# Substitutions in a minibinder for a prolyl isomerase

The target, a peptidyl-prolyl cis-trans isomerase from unclassified Candidatus Dadabacteria: MSNQAERGDTVTLNFDGRIEDGSTFHTFDETPITVELGSGSLVKGLEERILGMSEGEEKEFRVMPESGYGIEKPELIHTVGSDMFAKTDITPDIGMVLKTPHGNCHITRIEGGKVEISYNHPLAGRTLDYRVKVLKVVKK

The starting binder, 73 residues long: MLFKAKKIYLYDLYGNYTEAEVLDSTEKGLKIKVDDKIYFLKLLSSDETTFRFISEDGDVYFFDKKLNVFIKI

A model of the two together, with the target as the first chain:
């Protein structure tokens, strides 16, 4: 009971994860991370699943976009003609950030004389798969 | 060299980003400049689609090679 992770505790974790579309990341073979639960340092859905875990406990779970990096909002996605860049020093490239009067967006697709931009988080709409092991819990 | 780009964008969990200048790129990581401060992002792992880094402050970022973005995780 005293070793269960609660908000305000500092936990040391191994975790690995996968973005469902095939991008993966791992920490199990790397330096563990140390975070304070409730500080906003972890994706919401990840933090929620770590709460209540004991030292040495390992779990696998899925985080849906609502508790991940957010849902994808179609109204934040726009397509422009590539010729709008013709009089600029800008050569469009995927991932490039553009400053606009409406804020910053990034290029998500370049095809057929068209450039798609998005004001969403780059991982909005993505499902995340995690495997987590709690190595240490330091109570508040 | 891990990166040829001179500028990178580091997204936080909420969609805010920090623009950073890449000063050096080696197999061990990235030396970057944000405003007037220099940071090192240590390479933790890589595969066909991603790189993953950790900052000196313990923040973990992954780089999605398809999306061409750095995102805090």
């Amino acid at each position: 009971m005293s070793n269960q992770a609660e908000r305000g505790d500092t936990v040391t974790l191994n975790f690995d994860g996968r973005i469902e579309d095939g991008s993966t990341f791992h920490t199990f073979d790397e330096t563990p991370i140390t975070v304070e639960l409730g500080s906003g340092s972890l994706v919401k859905g990840l933090e929620e699943r770590i709460l209540g875990m004991s030292e040495g406990e390992e779990k696998e779970f899925r985080v849906m976009p609502e508790s991940g990096y957010g849902i994808e909002k179609p109204e934040l996605i726009h397509t422009v003609g590539s010729d709008m860049f013709a009089k600029t020093d800008i050569t469009p490239d995927i991932g490039m950030v553009l400053k606009t009067p409406h804020g910053n967006c990034h290029i998500t697709r370049i095809e057929g004389g068209k450039v798609e931009i998005s004001y969403n988080h780059p991982l909005a709409g993505r499902t995340l798969d995690y495997r987590v092991k709690v190595l240490k819990v330091v109570k508040k | 060299m891990l990166f040829k780009a001179k500028k990178i964008y580091l997204y936080d969990l909420y969609g805010n980003y920090t623009e950073a200048e890449v000063l050096d790129s080696t197999e061990k990581g990235l030396k970057i400049k944000v405003d007037d401060k220099i940071y090192f992002l240590k390479l933790l792992s890589s595969d066909e689609t991603t790189f993953r880094f950790i900052s000196e402050d313990g923040d973990v970022y992954f780089f999605d090679k398809k999306l061409n973005v750095f995102i805090k995780i």

The binder's strands lie across a site that combines nonpolar target residues (Phe15, Ile19, Phe25, Val97, Pro122, Leu123) with polar ones (Ser23, Glu30, Asn104). Structures and outcomes here all come from prediction, with nothing measured. Each mutant is compared with the parent, the best design so far, and only an improvement replaces it.

## Mutant 1

Problem: What happens to affinity when Ser45His enters binder strand 4?

Solution: Predicted affinity holds steady. Serine's hydrogen bond to target Glu30 goes and histidine finds no lasting partner, so that bond appears dispensable.

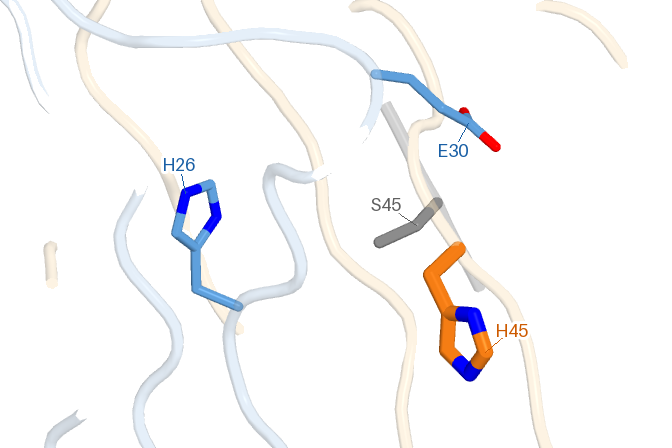
Ser45His near target His26 and Glu30, with the old side chain gray, the new orange and target residues blue. Each close-up shows one of several predicted models, with close polar atoms joined by dashes; the description keeps to bonds found in a majority of the models.

## Mutant 2

Problem: Before we order the loop substitution Leu67His, does it hurt binding?

Solution: Yes, modelled binding suffers. Leucine skims target Ile94, Pro122, Leu123 and Arg126, while histidine hydrogen-bonds to that arginine. Binder Ile71 and Lys72 lose contact with target Tyr69, which may outweigh the gain.

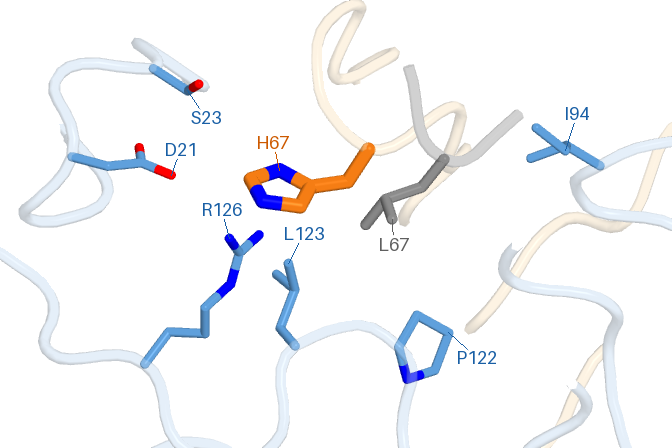
Leu67His with target Ile94, Pro122, Leu123 and Arg126.

## Mutant 3

Problem: True or false: Gly58Leu, in strand 6, would outperform the parent.

Solution: False, they are predicted to tie. Glycine grazes target Ile33, and leucine finds nothing to hold.

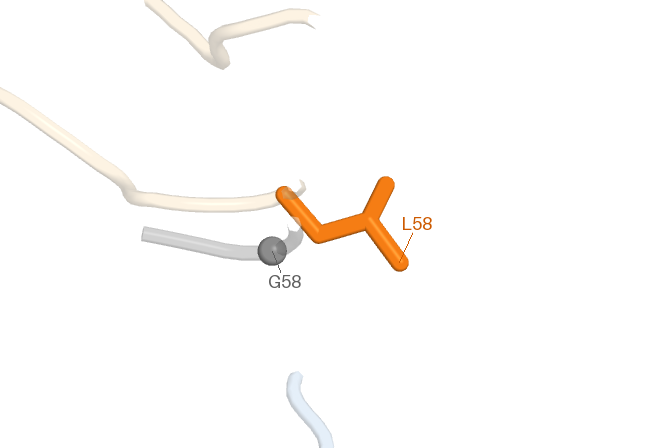
Gly58Leu, with no target residue close enough to draw.

## Mutant 4

Problem: How does affinity respond to Leu67Trp?

Solution: Computed affinity falls. Tryptophan trades faint contacts with target Pro122 and Leu123 for one with Thr108, apparently finding no pocket for its large ring.

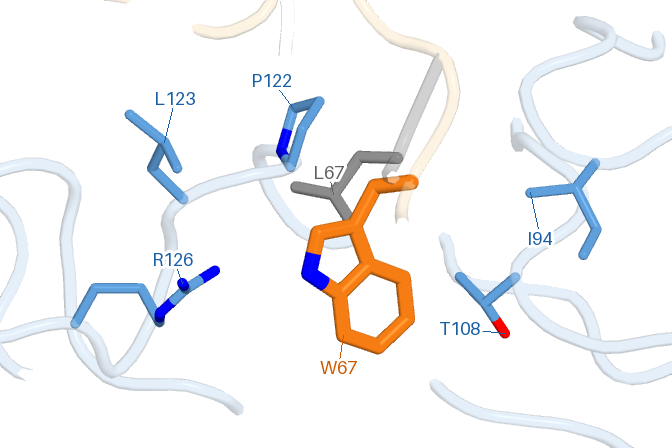
Leu67Trp with target Ile94, Thr108 and Arg126.

## Mutant 5

Problem: Does Leu44Val, in strand 4, hurt binding?

Solution: No, the prediction is essentially neutral. Neither side chain engages the target consistently here.

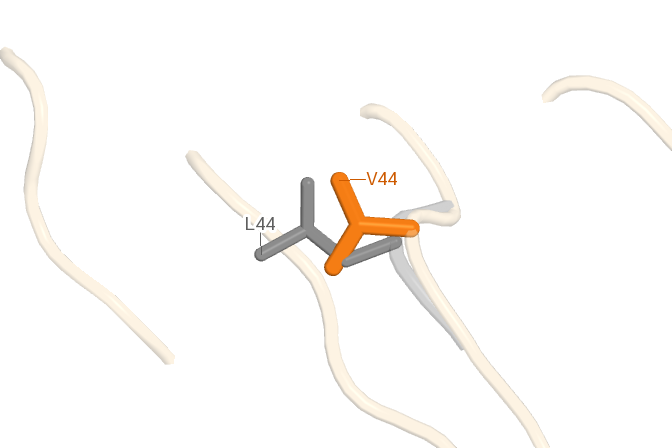
Leu44Val, old binder overlaid on the new pose, with no target residue near enough to show.

## Mutant 6

Problem: True or false: Arg52Asp, in strand 5, would beat the parent.

Solution: False, a tie is expected. Arginine lies against target Phe25 and His26 and forms a salt bridge with Glu30. Aspartate keeps the Phe25 contact and hydrogen-bonds to the His26 backbone, perhaps offsetting the lost bridge.

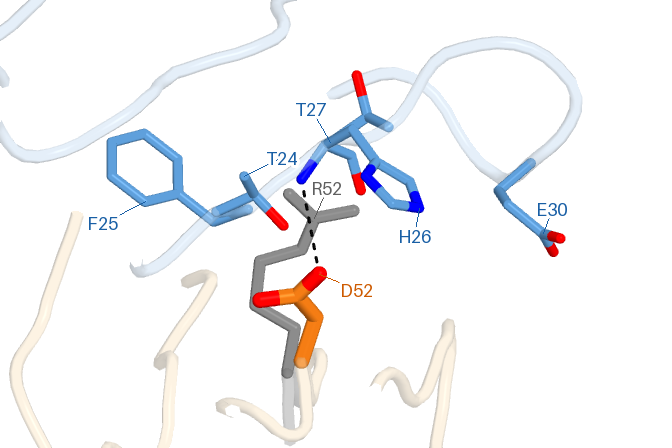
Arg52Asp with target Phe25, His26 and Glu30.

## Mutant 7

Problem: What does Asn68Phe, in strand 7, do to affinity?

Solution: Predicted affinity drops. A hydrogen bond to the target Ile94 backbone gives way to nonpolar contact, and binder Lys72 loses its backbone bond to target Tyr69. The ring seems a poor exchange for those bonds.

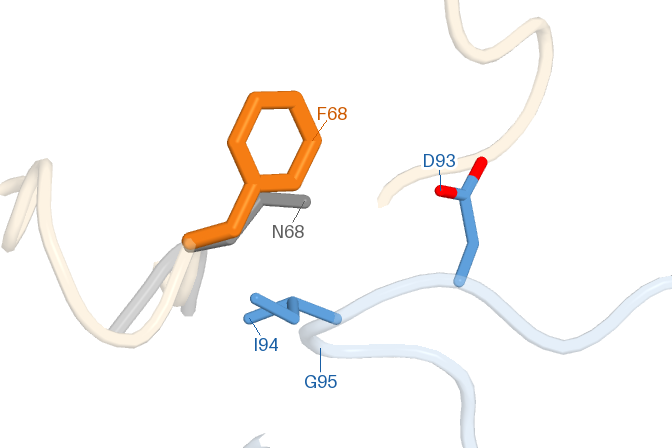
Asn68Phe with target Asp93, Ile94 and Gly95.

## Mutant 8

Problem: Before Ser45Gly goes on the order sheet, does it hurt binding?

Solution: No, it is predicted to help, and it joins the parent. Glycine gives up the hydrogen bond to target Glu30, but binder Arg52 now meets target Thr24, and binder Ile54 meets target Thr31. Removing the side chain may let the neighboring strand settle closer.

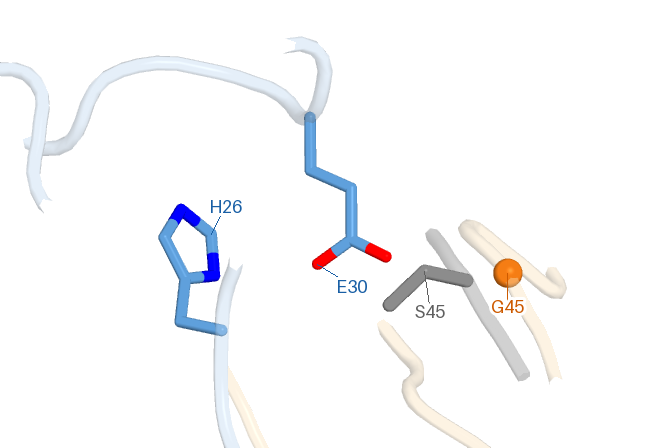
Ser45Gly with target His26 and Glu30.

## Mutant 9

Problem: True or false: Gly45Asp would outperform this parent.

Solution: False, it underperforms in the model. Aspartate reaches target His26, but among other shifts binder Leu44 leaves target Glu30 and binder Thr50 loses its bond to target Thr24. Added bulk, or like charge near that glutamate, may be responsible.

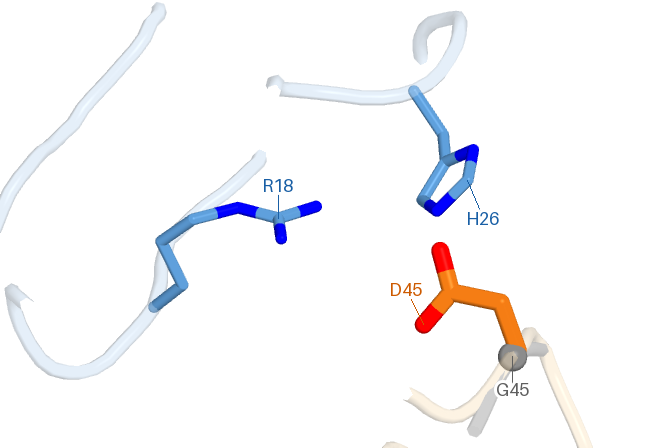
Gly45Asp with target Arg18 and His26, old binder overlaid on the new pose.

## Mutant 10

Problem: What happens to affinity with the loop substitution Leu13Thr?

Solution: Computed affinity holds. Leucine rests on target Ser41, Leu42 and Tyr69, the smaller threonine on Val43 and Tyr69. New contacts, including binder Tyr14 with target Gly40, may compensate.

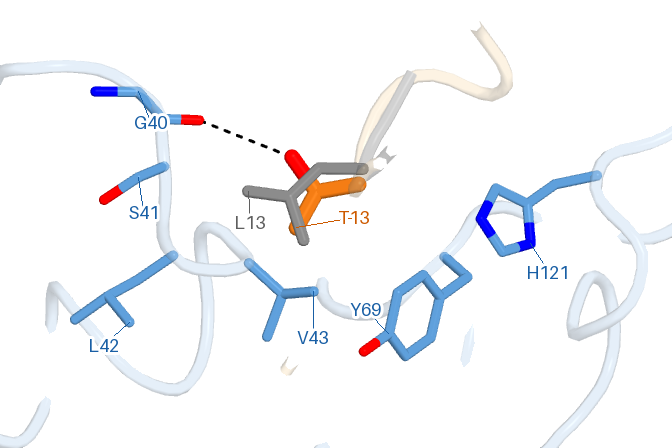
Leu13Thr with target Ser41, Leu42, Val43 and Tyr69.

## Mutant 11

Problem: Would Leu13Gln weaken binding?

Solution: No, predicted binding is about the same. Glutamine keeps contact with target Tyr69 and hydrogen-bonds to the target backbone at Gly40, Leu42 and Val43. This loop seems to accept polar and nonpolar partners alike.

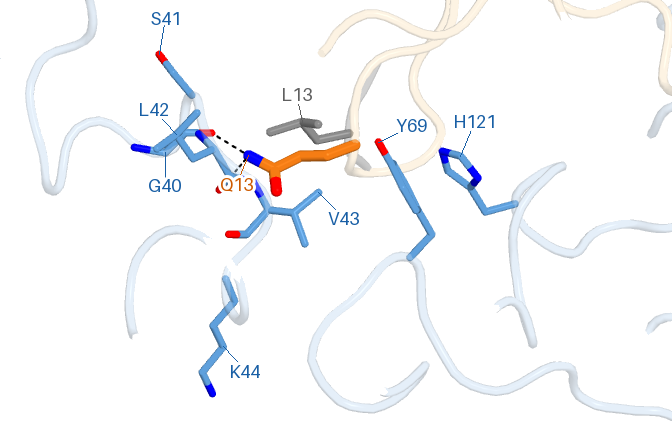
Leu13Gln with target Gly40, Leu42, Val43 and Tyr69.

## Mutant 12

Problem: True or false: Tyr11Trp, in strand 1, would beat the parent.

Solution: True, it is predicted to bind better and is carried forward. Tyrosine sits on target Pro122, whereas tryptophan also spans Val97 and His106. Its broader ring probably buries more of this patch.

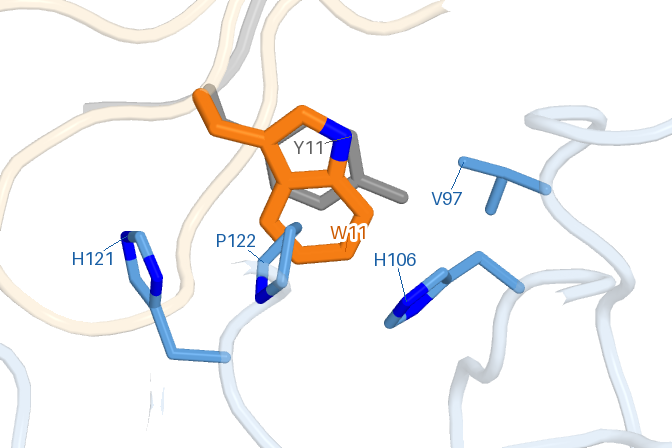
Tyr11Trp with target Val97, His106 and Pro122.

## Mutant 13

Problem: How does Ile54Phe, in strand 5, change affinity?

Solution: Modelled affinity stays level. Both side chains lean on target Thr31, and the ring reaches no new partner.

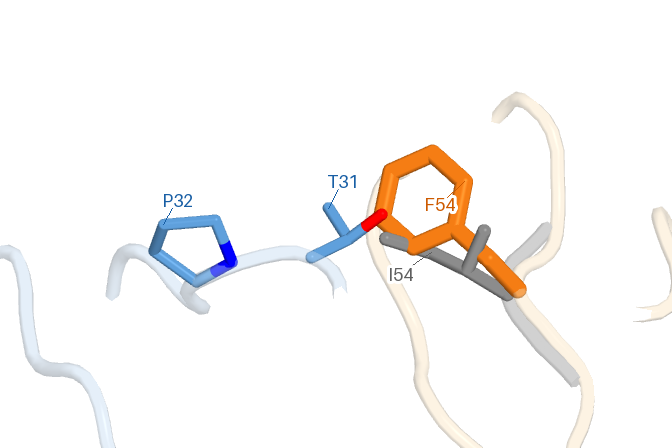
Ile54Phe with target Thr31 and Pro32.

## Mutant 14

Problem: Before we order Leu67Ala, does it cost binding?

Solution: No, it is computed to be neutral. Alanine retains only glancing contact with target Ile94 and Gly95. Leucine apparently adds little, so histidine and tryptophan probably introduce penalties of their own.

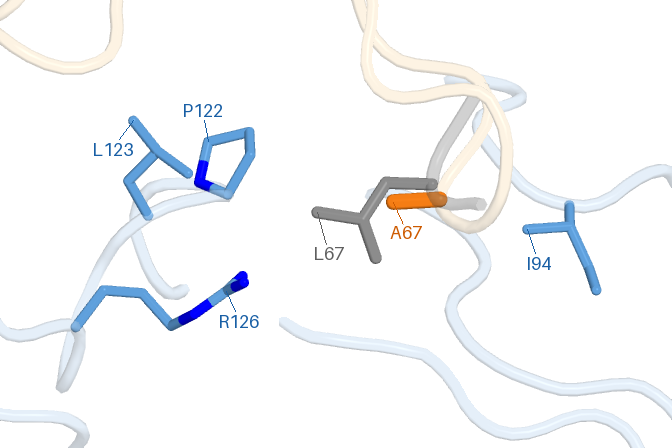
Leu67Ala with target Ile94, Pro122, Leu123 and Arg126.

## Mutant 15

Problem: True or false: Thr49Lys in a loop, with Asp64His in strand 6, would outperform the parent.

Solution: True, predicted binding improves and both are kept. Lysine preserves contact with target Ser23 and adds a hydrogen bond to the target Asp21 backbone. Aspartate only brushes target Ile19 in the parent, while histidine hydrogen-bonds to Asp21 and Ser23. A more positive surface may suit this acidic spot, though neither substitution is tested alone.

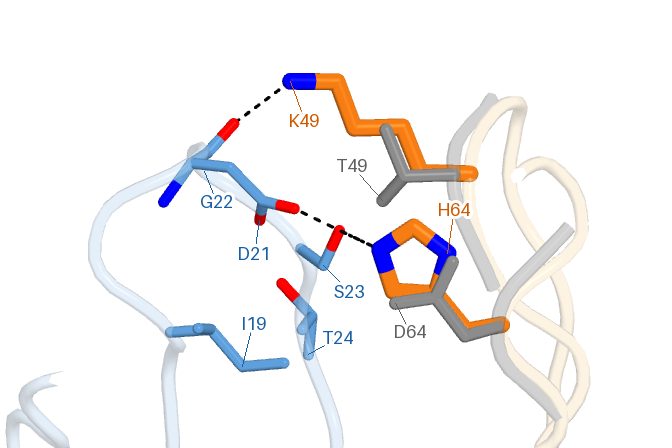
Thr49Lys and Asp64His with target Ile19, Asp21 and Ser23.

## Mutant 16

Problem: What happens to affinity with Asp47Ser in strand 4 plus Phe62Asn in strand 6?

Solution: Predicted affinity falls sharply. Binder position 47 makes only light contact either way. Phenylalanine covers target Ile19, Phe25 and Leu123, but asparagine retains just Phe25. Lost hydrophobic burial is a plausible cause, although the two effects cannot be separated.

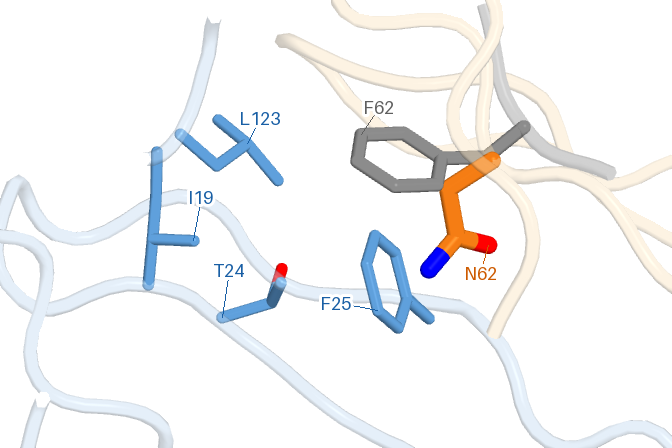
Phe62Asn with target Ile19, Phe25 and Leu123.

## Mutant 17

Problem: Does the reversal Gly45Ser hurt binding?

Solution: Yes, computed binding suffers. The hydrogen bond to target Glu30 returns, but binder Arg52 rearranges its contacts, and binder Val60 and Lys72 lose their holds on target Ile33 and Tyr69. Again, overall fit seems to matter more than this bond.

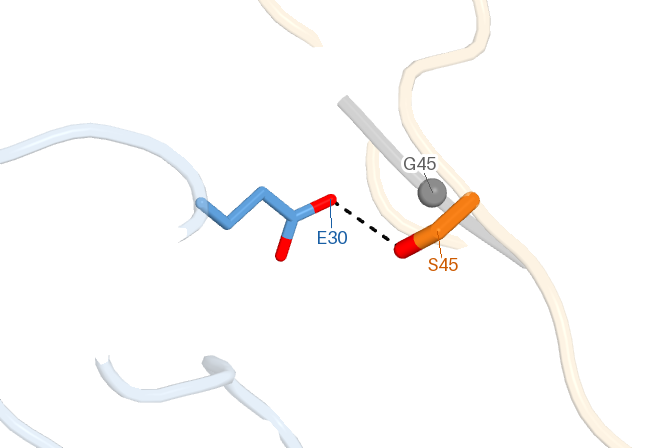
Gly45Ser with target Glu30.

## Mutant 18

Problem: True or false: Leu13Met, Thr50His and Leu67Glu together would beat the parent.

Solution: False, predicted binding is far worse. Methionine adds contacts with target Gly40 and Val43, and glutamate forms a salt bridge with target Arg126. However, binder His50 in strand 5 lacks threonine's bond to the target Thr24 backbone, and binder His64 loses its bond to target Ser23. Disturbing that network may outweigh the gains, but no single substitution can be blamed.

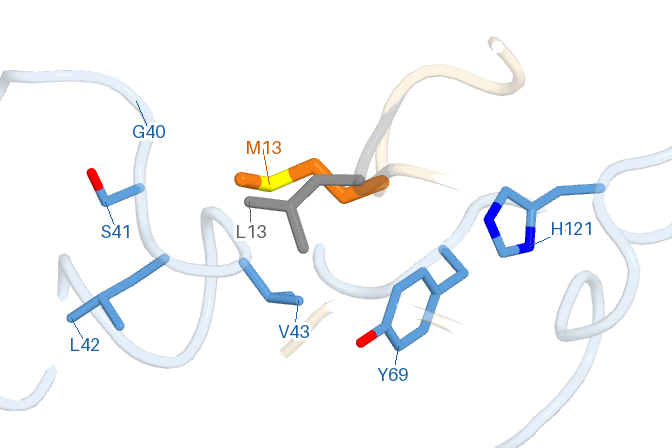
Leu13Met with target Gly40, Leu42, Val43 and Tyr69.

## Mutant 19

Problem: What do Tyr17Pro, Val60Leu and Ile71Val, in strands 2, 6 and 7, do to affinity?

Solution: Predicted affinity rises, and all three are kept. Leucine extends beyond target Ile33 to Phe15 and His26. Proline stays against target Val97 and Asn104 without tyrosine's hydrogen bond to the latter. Binder Val71 gives up target Pro122 but keeps Tyr69, His121 and Leu123. Leucine's reach might explain the gain, but only the combination is tested.

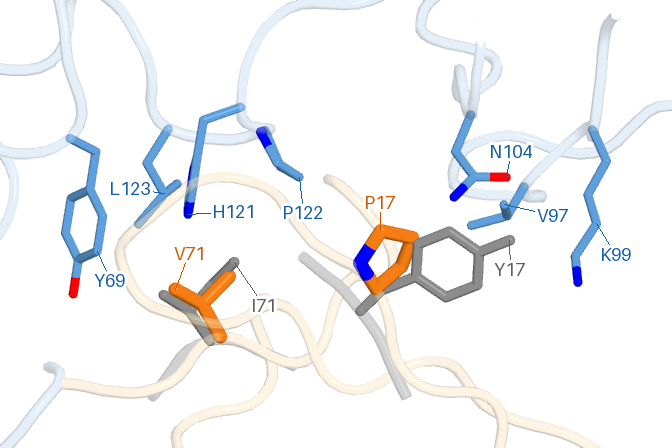
Ile71Val and Tyr17Pro with target Tyr69, Val97, Asn104, His121 and Leu123.

## What this target wants

The best design carries Tyr11Trp, Tyr17Pro, Ser45Gly, Thr49Lys, Val60Leu, Asp64His and Ile71Val. It is predicted to bind far better than the start, with a confidently modelled interface.

Its sequence: MLFKAKKIYLWDLYGNPTEAEVLDSTEKGLKIKVDDKIYFLKLLGSDEKTFRFISEDGDLYFFHKKLNVFVKI

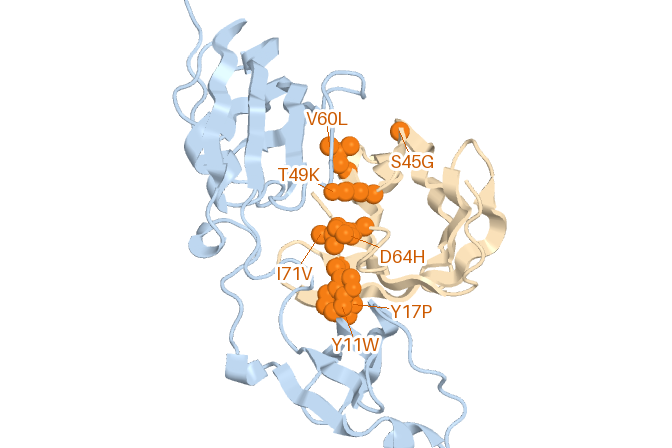
The final complex, target pale blue and binder pale orange, with side chains that differ from the start as orange spheres.

The predictions favor broad hydrophobic coverage: binder Trp11 over target Val97, His106 and Pro122, and binder Leu60, Phe62, Val71 and Ile73 across target Phe15, Ile19, Phe25 and Leu123. Of these, only tryptophan's benefit is isolated.

They also favor hydrogen-bonding side chains: binder Lys49, Thr50 and His64 along the target loop from Asp21 to Thr24, judged from combined substitutions, and binder Asn68 at the target Ile94 backbone. Binder position 45 does best as glycine, while positions 13, 44, 52, 54 and 58 tolerate the single substitutions tried.

In the binder, the predictions argue against serine or aspartate at 45, histidine or tryptophan at 67, phenylalanine at 68, and combinations that sacrifice Phe62 or Thr50. A new hydrogen bond or salt bridge does not ensure better predicted binding when established contacts are lost elsewhere.